# Mutating an antibody Fv against a HicA toxin

An arginine projects from a helix of the target, a HicA family addiction module toxin from Cyanophyceae. It shares the site with a lysine one turn away, a short strand, several loops and the toxin's C terminus.

Target sequence: MPKLPRISGSEAVKALGRMGFYLDRQTGSHAVLKKPLVNESEEPCGEVVCVVPLHRELKTGTLAGVLKQAQVNPEEFISNL

Starting antibody Fv: VH: EVQLVQSGAEVKKPGASVKVSCKASGYTFTRYDIHWVRQAPGQGLEWIGGINPRNGNTFYRRKFQGRVTMTADTSTSTVYMELSSLRSEDTAVYYCARIGRRDRDRFAYWGQGTLVTVSS VL: DVQVTQSPSSLSASVGDRVTITCRSSQSLLSSNGKSSLSWYLHKPGKAPQLLIYEASTRASGVPDRFSGSGSGTDFTLTISSLQPEDFATYYCQQDYLLTTTFGQGTKVEIK

Predicted complex (target, then binder):
């Protein structure tokens, strides 16, 4: 696990957007993001959902939890910041 | 210096498709999203959508969903926007634009524009 | 989607006048980083748009200080403190809150 930066919720949302997530809805203090999944035949096979708290600064543990929920590689996420 | 150079003007008939190119230079092509914005005669700026050239992910304004396709070719540092089922109201100048920062979709760099005319 | 609406649609002014253009958003543009996701552009016929202001109040590089932006949340203002001949153009606000983007309908500033 690489060392995660202290970033805002909105910065995390933008990075996940660059990785294929779209904004499903916002509930005031949280953003619900989804990414469609495809199998090897390029057919839809579900989706990944993650919830990003829209805090001014995310604790690294919170960000780690978001990345785990999103099923994204942390190094790849950092490269999208 | 960052440059975005677009393909030349197009004249199309209703029902056809148009594909406009935007060649990028002066920066690492895969690091910044490219967006498309158009302006019809007498109208304001209208955002169409964008593409992340690193992974090919696209995001389209709902109005254009189903009629627009954006692709990126990293070997030529070129983004393409194809708009299908053209009608007269699609007559516009089409701009590609690059974001200024990856955490904001503000458009700091613009192509010169491509006039697409749809007429019978 | 988040909509932004400009006022007025057009105005006539003389060189040296103070010009004020407003932009109102259908929802708050205040981001979790404490900045409002609102930008202003200048657009002249035959030329590409030019970024003037981003994050509601930050001037883009090379933009003269007669241009200023203010506001937060839903109500935003672009002010030109002393209009110059090169400032006759159409001005647009743009929101980029989270993963959405929209432009206002534009404000045309014409010479009186």
């Amino acid at each position: 696990m690489p060392k995660l930066p202290r970033i805002s919720g909105s910065e995390a949302v933008k990075a996940l957007g660059r990785m294929g997530f779209y904004l499903d809805r916002q509930t005031g203090s949280h953003a619900v993001l989804k990414k469609p999944l495809v199998n090897e035949s390029e057919e839809p096979c579900g989706e990944v959902v993650c919830v990003v708290p829209l805090h001014r600064e995310l604790k690294t543990g919170t960000l780690a939890g978001v990345l785990k929920q999103a099923q994204v590689n942390p190094e790849e996420f950092i490269s999208n910041l | 210096e960052v440059q975005l150079v677009q393909s030349g003007a197009e004249v199309k008939k209703p029902g056809a498709s148009v594909k406009v190119s935007c060649k990028a230079s002066g920066y690492t092509f895969t690091r910044y999203d490219i967006h498309w914005v158009r302006q019809a005669p007498g109208q304001g700026l209208e955002w169409i959508g964008g593409i992340n050239p690193r992974n090919g992910n696209t995001f389209y304004r709902r109005k254009f969903q189903g009629r627009v396709t954006m692709t990126a070719d990293t070997s030529t540092s070129t983004v393409y926007m194809e708009l299908s089922s053209l009608r007269s109201e699609d007559t516009a100048v089409y701009y590609c634009a690059r974001i200024g920062r990856r955490d904001r979709d503000r458009f700091a760099y613009w192509g010169q524009g491509t006039l697409v005319t749809v007429s019978s | 989607d988040v909509q932004v609406t400009q006022s007025p649609s057009s105005l006539s002014a003389s060189v040296g006048d103070r010009v004020t253009i407003t932009c109102r958003s259908s929802q708050s543009l205040l981001s979790s980083n404490g900045k409002s996701s609102l930008s202003w552009y200048l657009h002249k016929p035959g030329k590409a748009p030019q970024l003037l202001i981003y994050e509601a109040s930050t001037r883009a590089s090379g933009v003269p200080d007669r241009f200023s932006g203010s506001g937060s949340g839903t109500d935003f203002t672009l002010t030109i403190s002393s209009l110059q001949p090169e400032d006759f153009a159409t001005y647009y606000c743009q929101q980029d809150y989270l993963l959405t983007t929209t432009f206002g309908q534009g404000t045309k500033v014409e010479i009186k």

Every structure and outcome here is predicted by a model, and none comes from a binding measurement. HC and LC mark the binder's heavy and light chains, each numbered sequentially. Each step mutates the working design, the best so far, and is compared with it.

## Step 1: LC S31D

With LC S31D, in CDR-L1, the design ranks higher. The serine hydrogen-bonds to target Ser10, whereas the aspartate only grazes it. The benefit may be indirect: LC Ser32 gains a backbone hydrogen bond to target Ser10, LC Asn33 bonds to target Ser8, and LC Leu98 meets target Leu54. The mutation is kept.

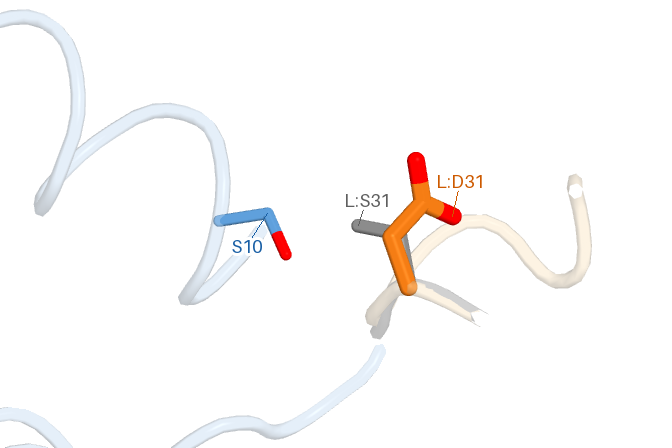
LC S31D beside target Ser10, with the old side chain gray, the new one orange and target residues blue. Dashes in these pictures mark polar contacts in a single prediction; a bond that most other predictions lack is treated as absent in the text.

## Step 2: HC N52V/D105W

HC N52V/D105W sends computed binding up. In CDR-H2, valine trades hydrogen bonds to target Asn80 and the Arg18 backbone for packing against Arg18. In CDR-H3, tryptophan rests against target Lys14 in place of a salt bridge. Arginine and lysine have hydrocarbon stems that plausibly suit these nonpolar partners. Both mutations carry forward, though their contributions cannot be separated.

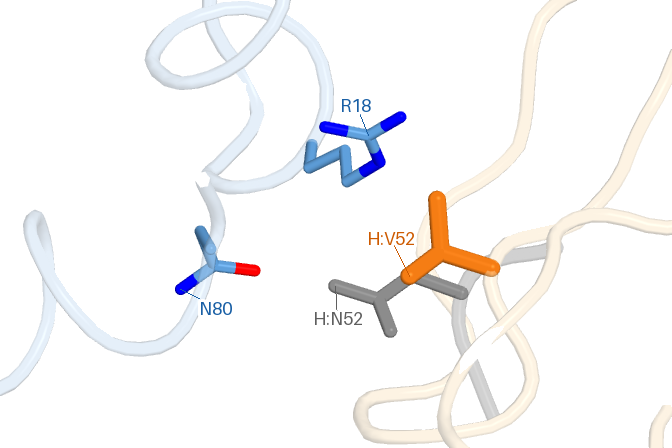
HC N52V with target Arg18 and Asn80.

## Step 3: HC R102Y

The CDR-H3 mutation HC R102Y ranks far lower. Arginine hydrogen-bonds to the backbones of target Ser79 and Leu81, and through its own backbone to target Arg18. Tyrosine holds no lasting contact, probably because its rigid ring cannot reproduce arginine's flexible reach and multiple hydrogen-bond donors. Arginine stays.

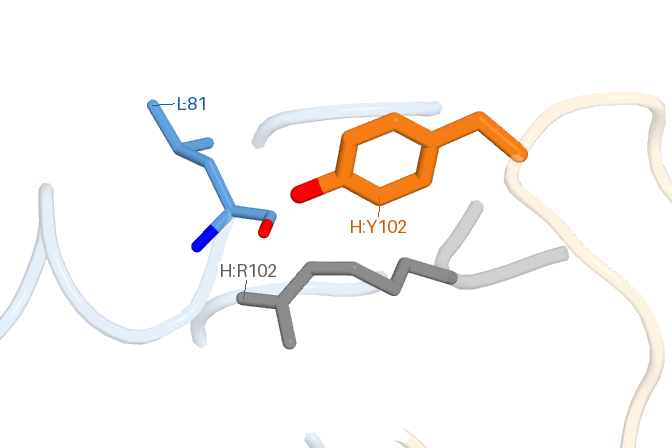
HC R102Y near target Leu81, with the old binder superimposed on the new pose.

## Step 4: HC D33W

Computed binding drops sharply with HC D33W. This CDR-H1 aspartate forms a salt bridge with target Arg18, and with tryptophan the model cannot place the binder reliably. Lost charge, added bulk or both could be responsible. The mutation is discarded.

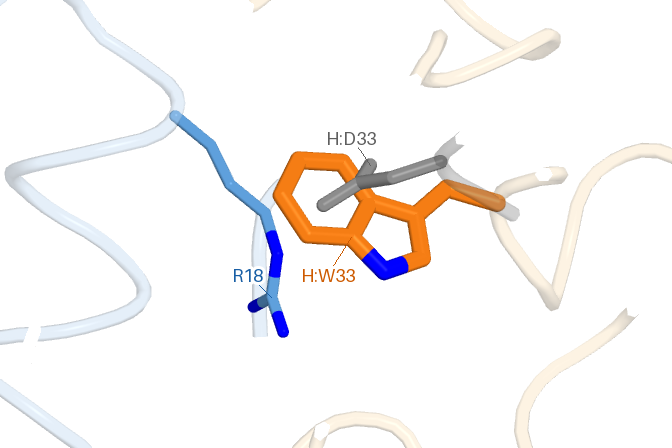
HC D33W with target Arg18.

## Step 5: LC D96R

LC D96R, in CDR-L3, ranks far below the working design. The aspartate only brushes target Lys14, yet the arginine variant has no dependable pose. Charges act beyond direct contact, so a large cation near that lysine may be repelled. Aspartate is retained.

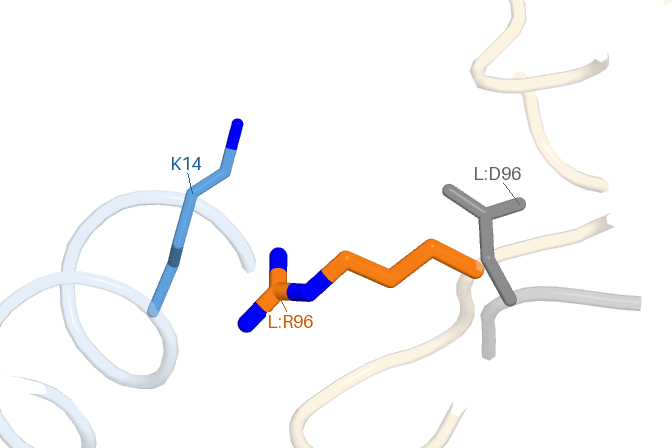
LC D96R with target Lys14.

## Step 6: LC N33I/Y97F

The pair LC N33I/Y97F ranks lower. Isoleucine gains a backbone hydrogen bond with target Arg56, which asparagine only skims. Phenylalanine lies against target Gln26 but lacks the hydroxyl for tyrosine's hydrogen bond to it, and LC Asp31 loses its bond to target Ser10. These polar losses may outweigh the gain, although neither mutation is tested alone. Both are dropped.

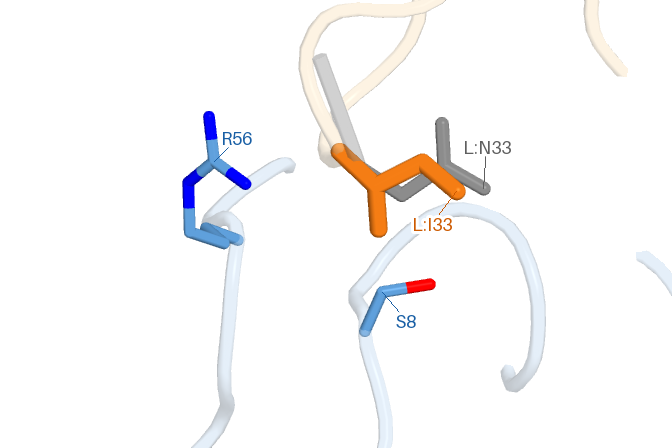
LC N33I with target Ser8 and Arg56.

## Step 7: HC R102K/LC D31S

Combining HC R102K/LC D31S takes computed binding down. Lysine keeps the hydrogen bond to the target Ser79 backbone but loses the one to Leu81, consistent with its smaller charged group. LC Ser31 makes only glancing contact with target Ser10, and LC Ser32 loses its bonds to that residue. Since D31S undoes step 1, lysine cannot be singled out. The working design stands.

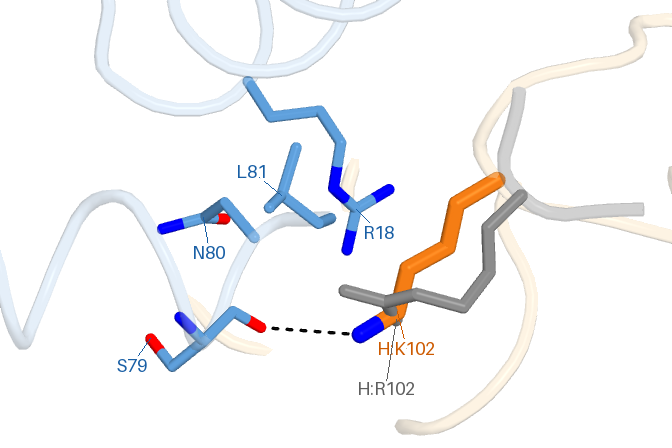
HC R102K with target Arg18, Ser79, Asn80 and Leu81.

## Step 8: LC N33D

LC N33D leaves the ranking about level. Both side chains sit at the fringe of the interface, lightly touching target Ser8 and Arg56. The new carboxylate forms no salt bridge with that arginine, which may be why its charge adds little. Asparagine remains.

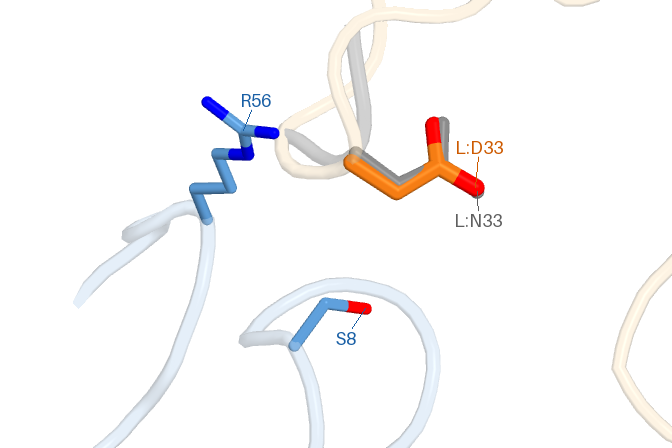
LC N33D with target Ser8 and Arg56.

## Step 9: LC L99N

With LC L99N, computed binding goes down steeply. This CDR-L3 leucine nestles between helix and strand, against target Val13, Lys14, Gly17, Tyr22 and Leu23. Asparagine keeps only Val13 and Gly17 while adding a hydrogen bond to the target Phe21 backbone. That bond seems poor compensation for uncovering a largely nonpolar patch, and leucine stays.

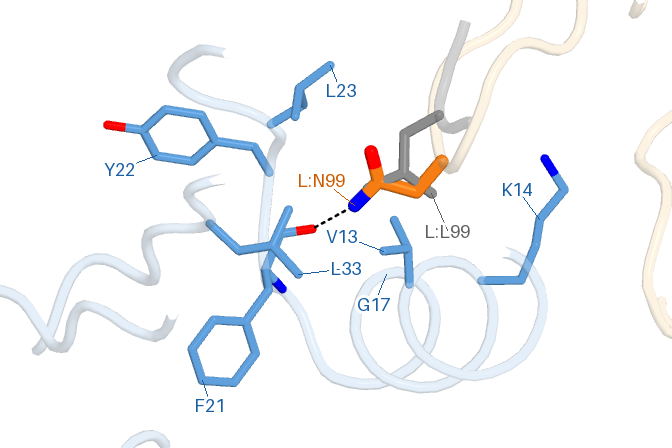
LC L99N among target Val13, Lys14, Gly17, Phe21, Tyr22 and Leu23.

## Step 10: HC R54K/LC L98P

The variant HC R54K/LC L98P ranks far lower. In CDR-H2, lysine loses arginine's hydrogen bond to target Ser79. Proline preserves the backbone bond to target Lys14 and contact with Leu54, but gives up leucine's packing against Ser10, Val13 and Leu23. CDR-L1 also loses bonds to target Ser10. Proline's compact, constrained ring is a plausible cause, though the lysine may contribute. Neither is kept.

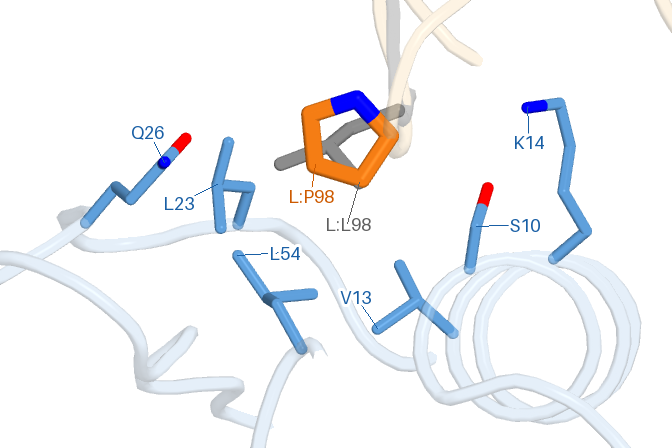
LC L98P with target Ser10, Val13, Lys14, Leu23, Gln26 and Leu54.

## Step 11: HC D103R/LC D31I

Computed binding goes up with HC D103R/LC D31I. HC Asp103 lies near the like-charged target Glu11. Arginine instead packs against target Arg18 and Leu81 and hydrogen-bonds to the Ser79 backbone, while HC Arg104 gains contacts with target Ser10 and Lys14. These changes may offset the positive charge now beside target Arg18 and the loss of HC Arg102's backbone bond to it. LC Ile31 gives up aspartate's bond to target Ser10 and touches the surface only lightly. The credit belongs to the pair, and both enter the working design.

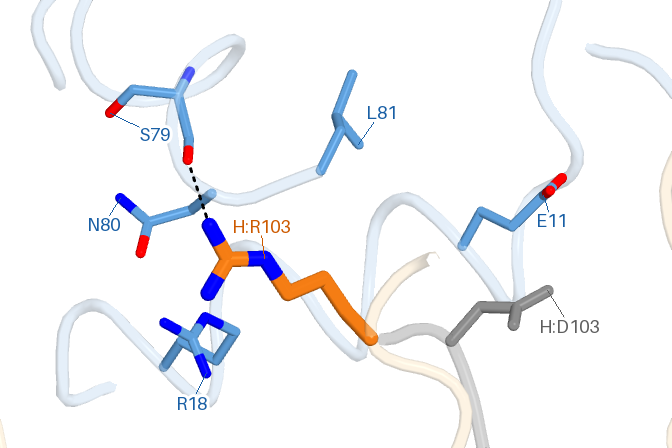
HC D103R with target Glu11, Arg18, Ser79, Asn80 and Leu81.

## Step 12: HC R54T

HC R54T ranks about the same as the working design. The arginine's bond to target Ser79 has been absent since step 11, and threonine has no stable partner either, so there appears to be little to lose or gain. The mutation is not adopted.

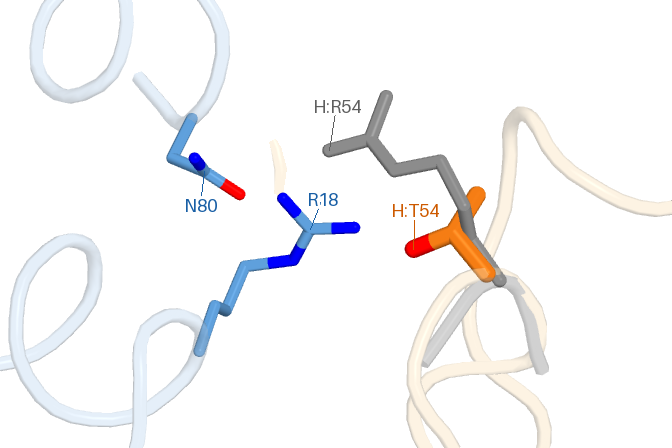
HC R54T with target Arg18 and Asn80.

## Step 13: HC D33N

On introducing HC D33N, the design ranks far lower. Asparagine nearly matches aspartate in shape but cannot form its salt bridge with target Arg18, and the binder's placement becomes uncertain. Together with step 4, this suggests that the negative charge itself matters. Aspartate stays.

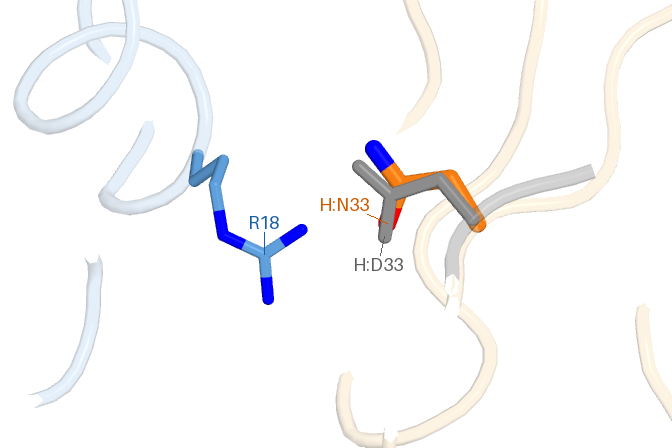
HC D33N with target Arg18, the variant superimposed on the earlier design's pose.

## Step 14: HC F59E/LC L99F

HC F59E/LC L99F brings computed binding far down. The CDR-H2 phenylalanine covers target Gly17 and Arg18, whereas glutamate finds no steady partner despite the nearby positive charge. LC Phe99 keeps leucine's contacts and also reaches target Phe21 and Leu33, but LC Leu98 loses touch with target Leu23. Lost packing in one chain or crowding in the other could explain the result. Both mutations are set aside.

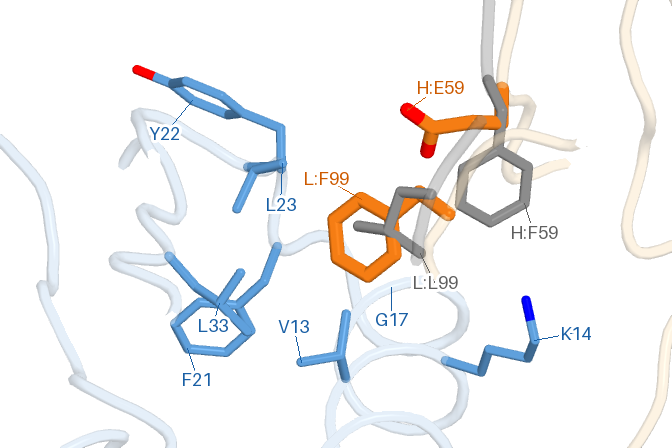
LC L99F and HC F59E with target Val13, Lys14, Gly17, Phe21, Tyr22, Leu23 and Leu33.

## Step 15: HC R103N/LC L99I

The combination HC R103N/LC L99I ranks lower. Asparagine still meets target Leu81 and bonds to the Asn80 backbone, but lacks arginine's contacts with target Arg18 and Ser79. Isoleucine touches the same target residues as leucine. The contacts thus point toward HC position 103, although a cost from isoleucine's branching cannot be excluded. Neither mutation carries forward.

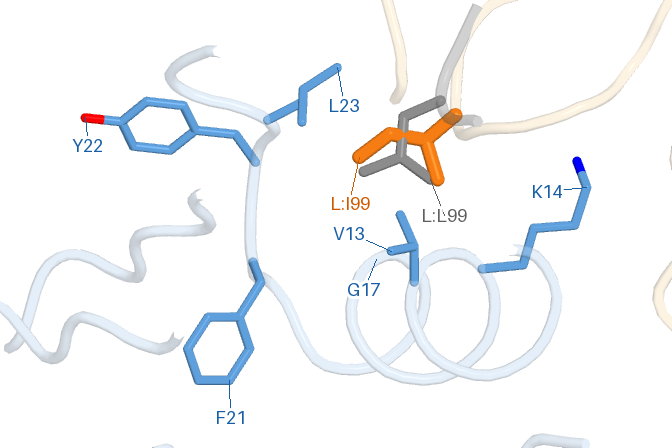
LC L99I with target Val13, Lys14, Gly17, Phe21, Tyr22 and Leu23.

## The design with HC N52V/D103R/D105W and LC S31I

The working design from step 11 is the best overall. It ranks far higher than the start, and its interface is predicted with confidence.

Final sequence: VH: EVQLVQSGAEVKKPGASVKVSCKASGYTFTRYDIHWVRQAPGQGLEWIGGIVPRNGNTFYRRKFQGRVTMTADTSTSTVYMELSSLRSEDTAVYYCARIGRRRRWRFAYWGQGTLVTVSS VL: DVQVTQSPSSLSASVGDRVTITCRSSQSLLISNGKSSLSWYLHKPGKAPQLLIYEASTRASGVPDRFSGSGSGTDFTLTISSLQPEDFATYYCQQDYLLTTTFGQGTKVEIK

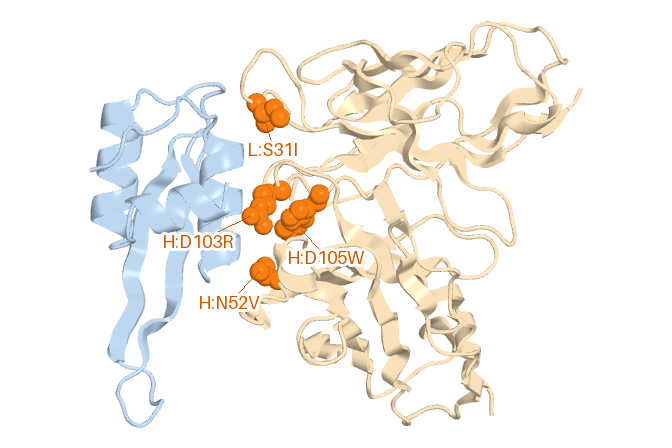
The whole final complex, with the target pale blue, the binder pale orange and side chains that differ from the start as orange spheres.

## What the target wants from a binder

The predictions favor meeting target Arg18 with both charge and packing. HC Asp33 supplies the salt bridge, HC Val52 and Phe59 offer nonpolar surface, and HC Asn55 and Asn57 bond to its backbone. Around target Lys14, they favor a design with an aromatic at HC 105 and an acid at LC 96. Leucines at LC 98 and 99 cover the patch around target Val13 and Leu23.

Toward the target's C terminus, the favored designs extend an arginine from CDR-H3: HC Arg102 in the earlier ones and HC Arg103 in the best. HC 54 and LC 33 each tolerate the mutation tested alone there.

The changes to avoid, on these predictions, are neutralizing HC Asp33, reversing the charge of LC Asp96, making LC Leu99 polar and replacing an engaged HC Arg102 with tyrosine. Proline at LC 98, glutamate at HC 59 and phenylalanine at LC 99 also warrant caution, although each appears only in a pair.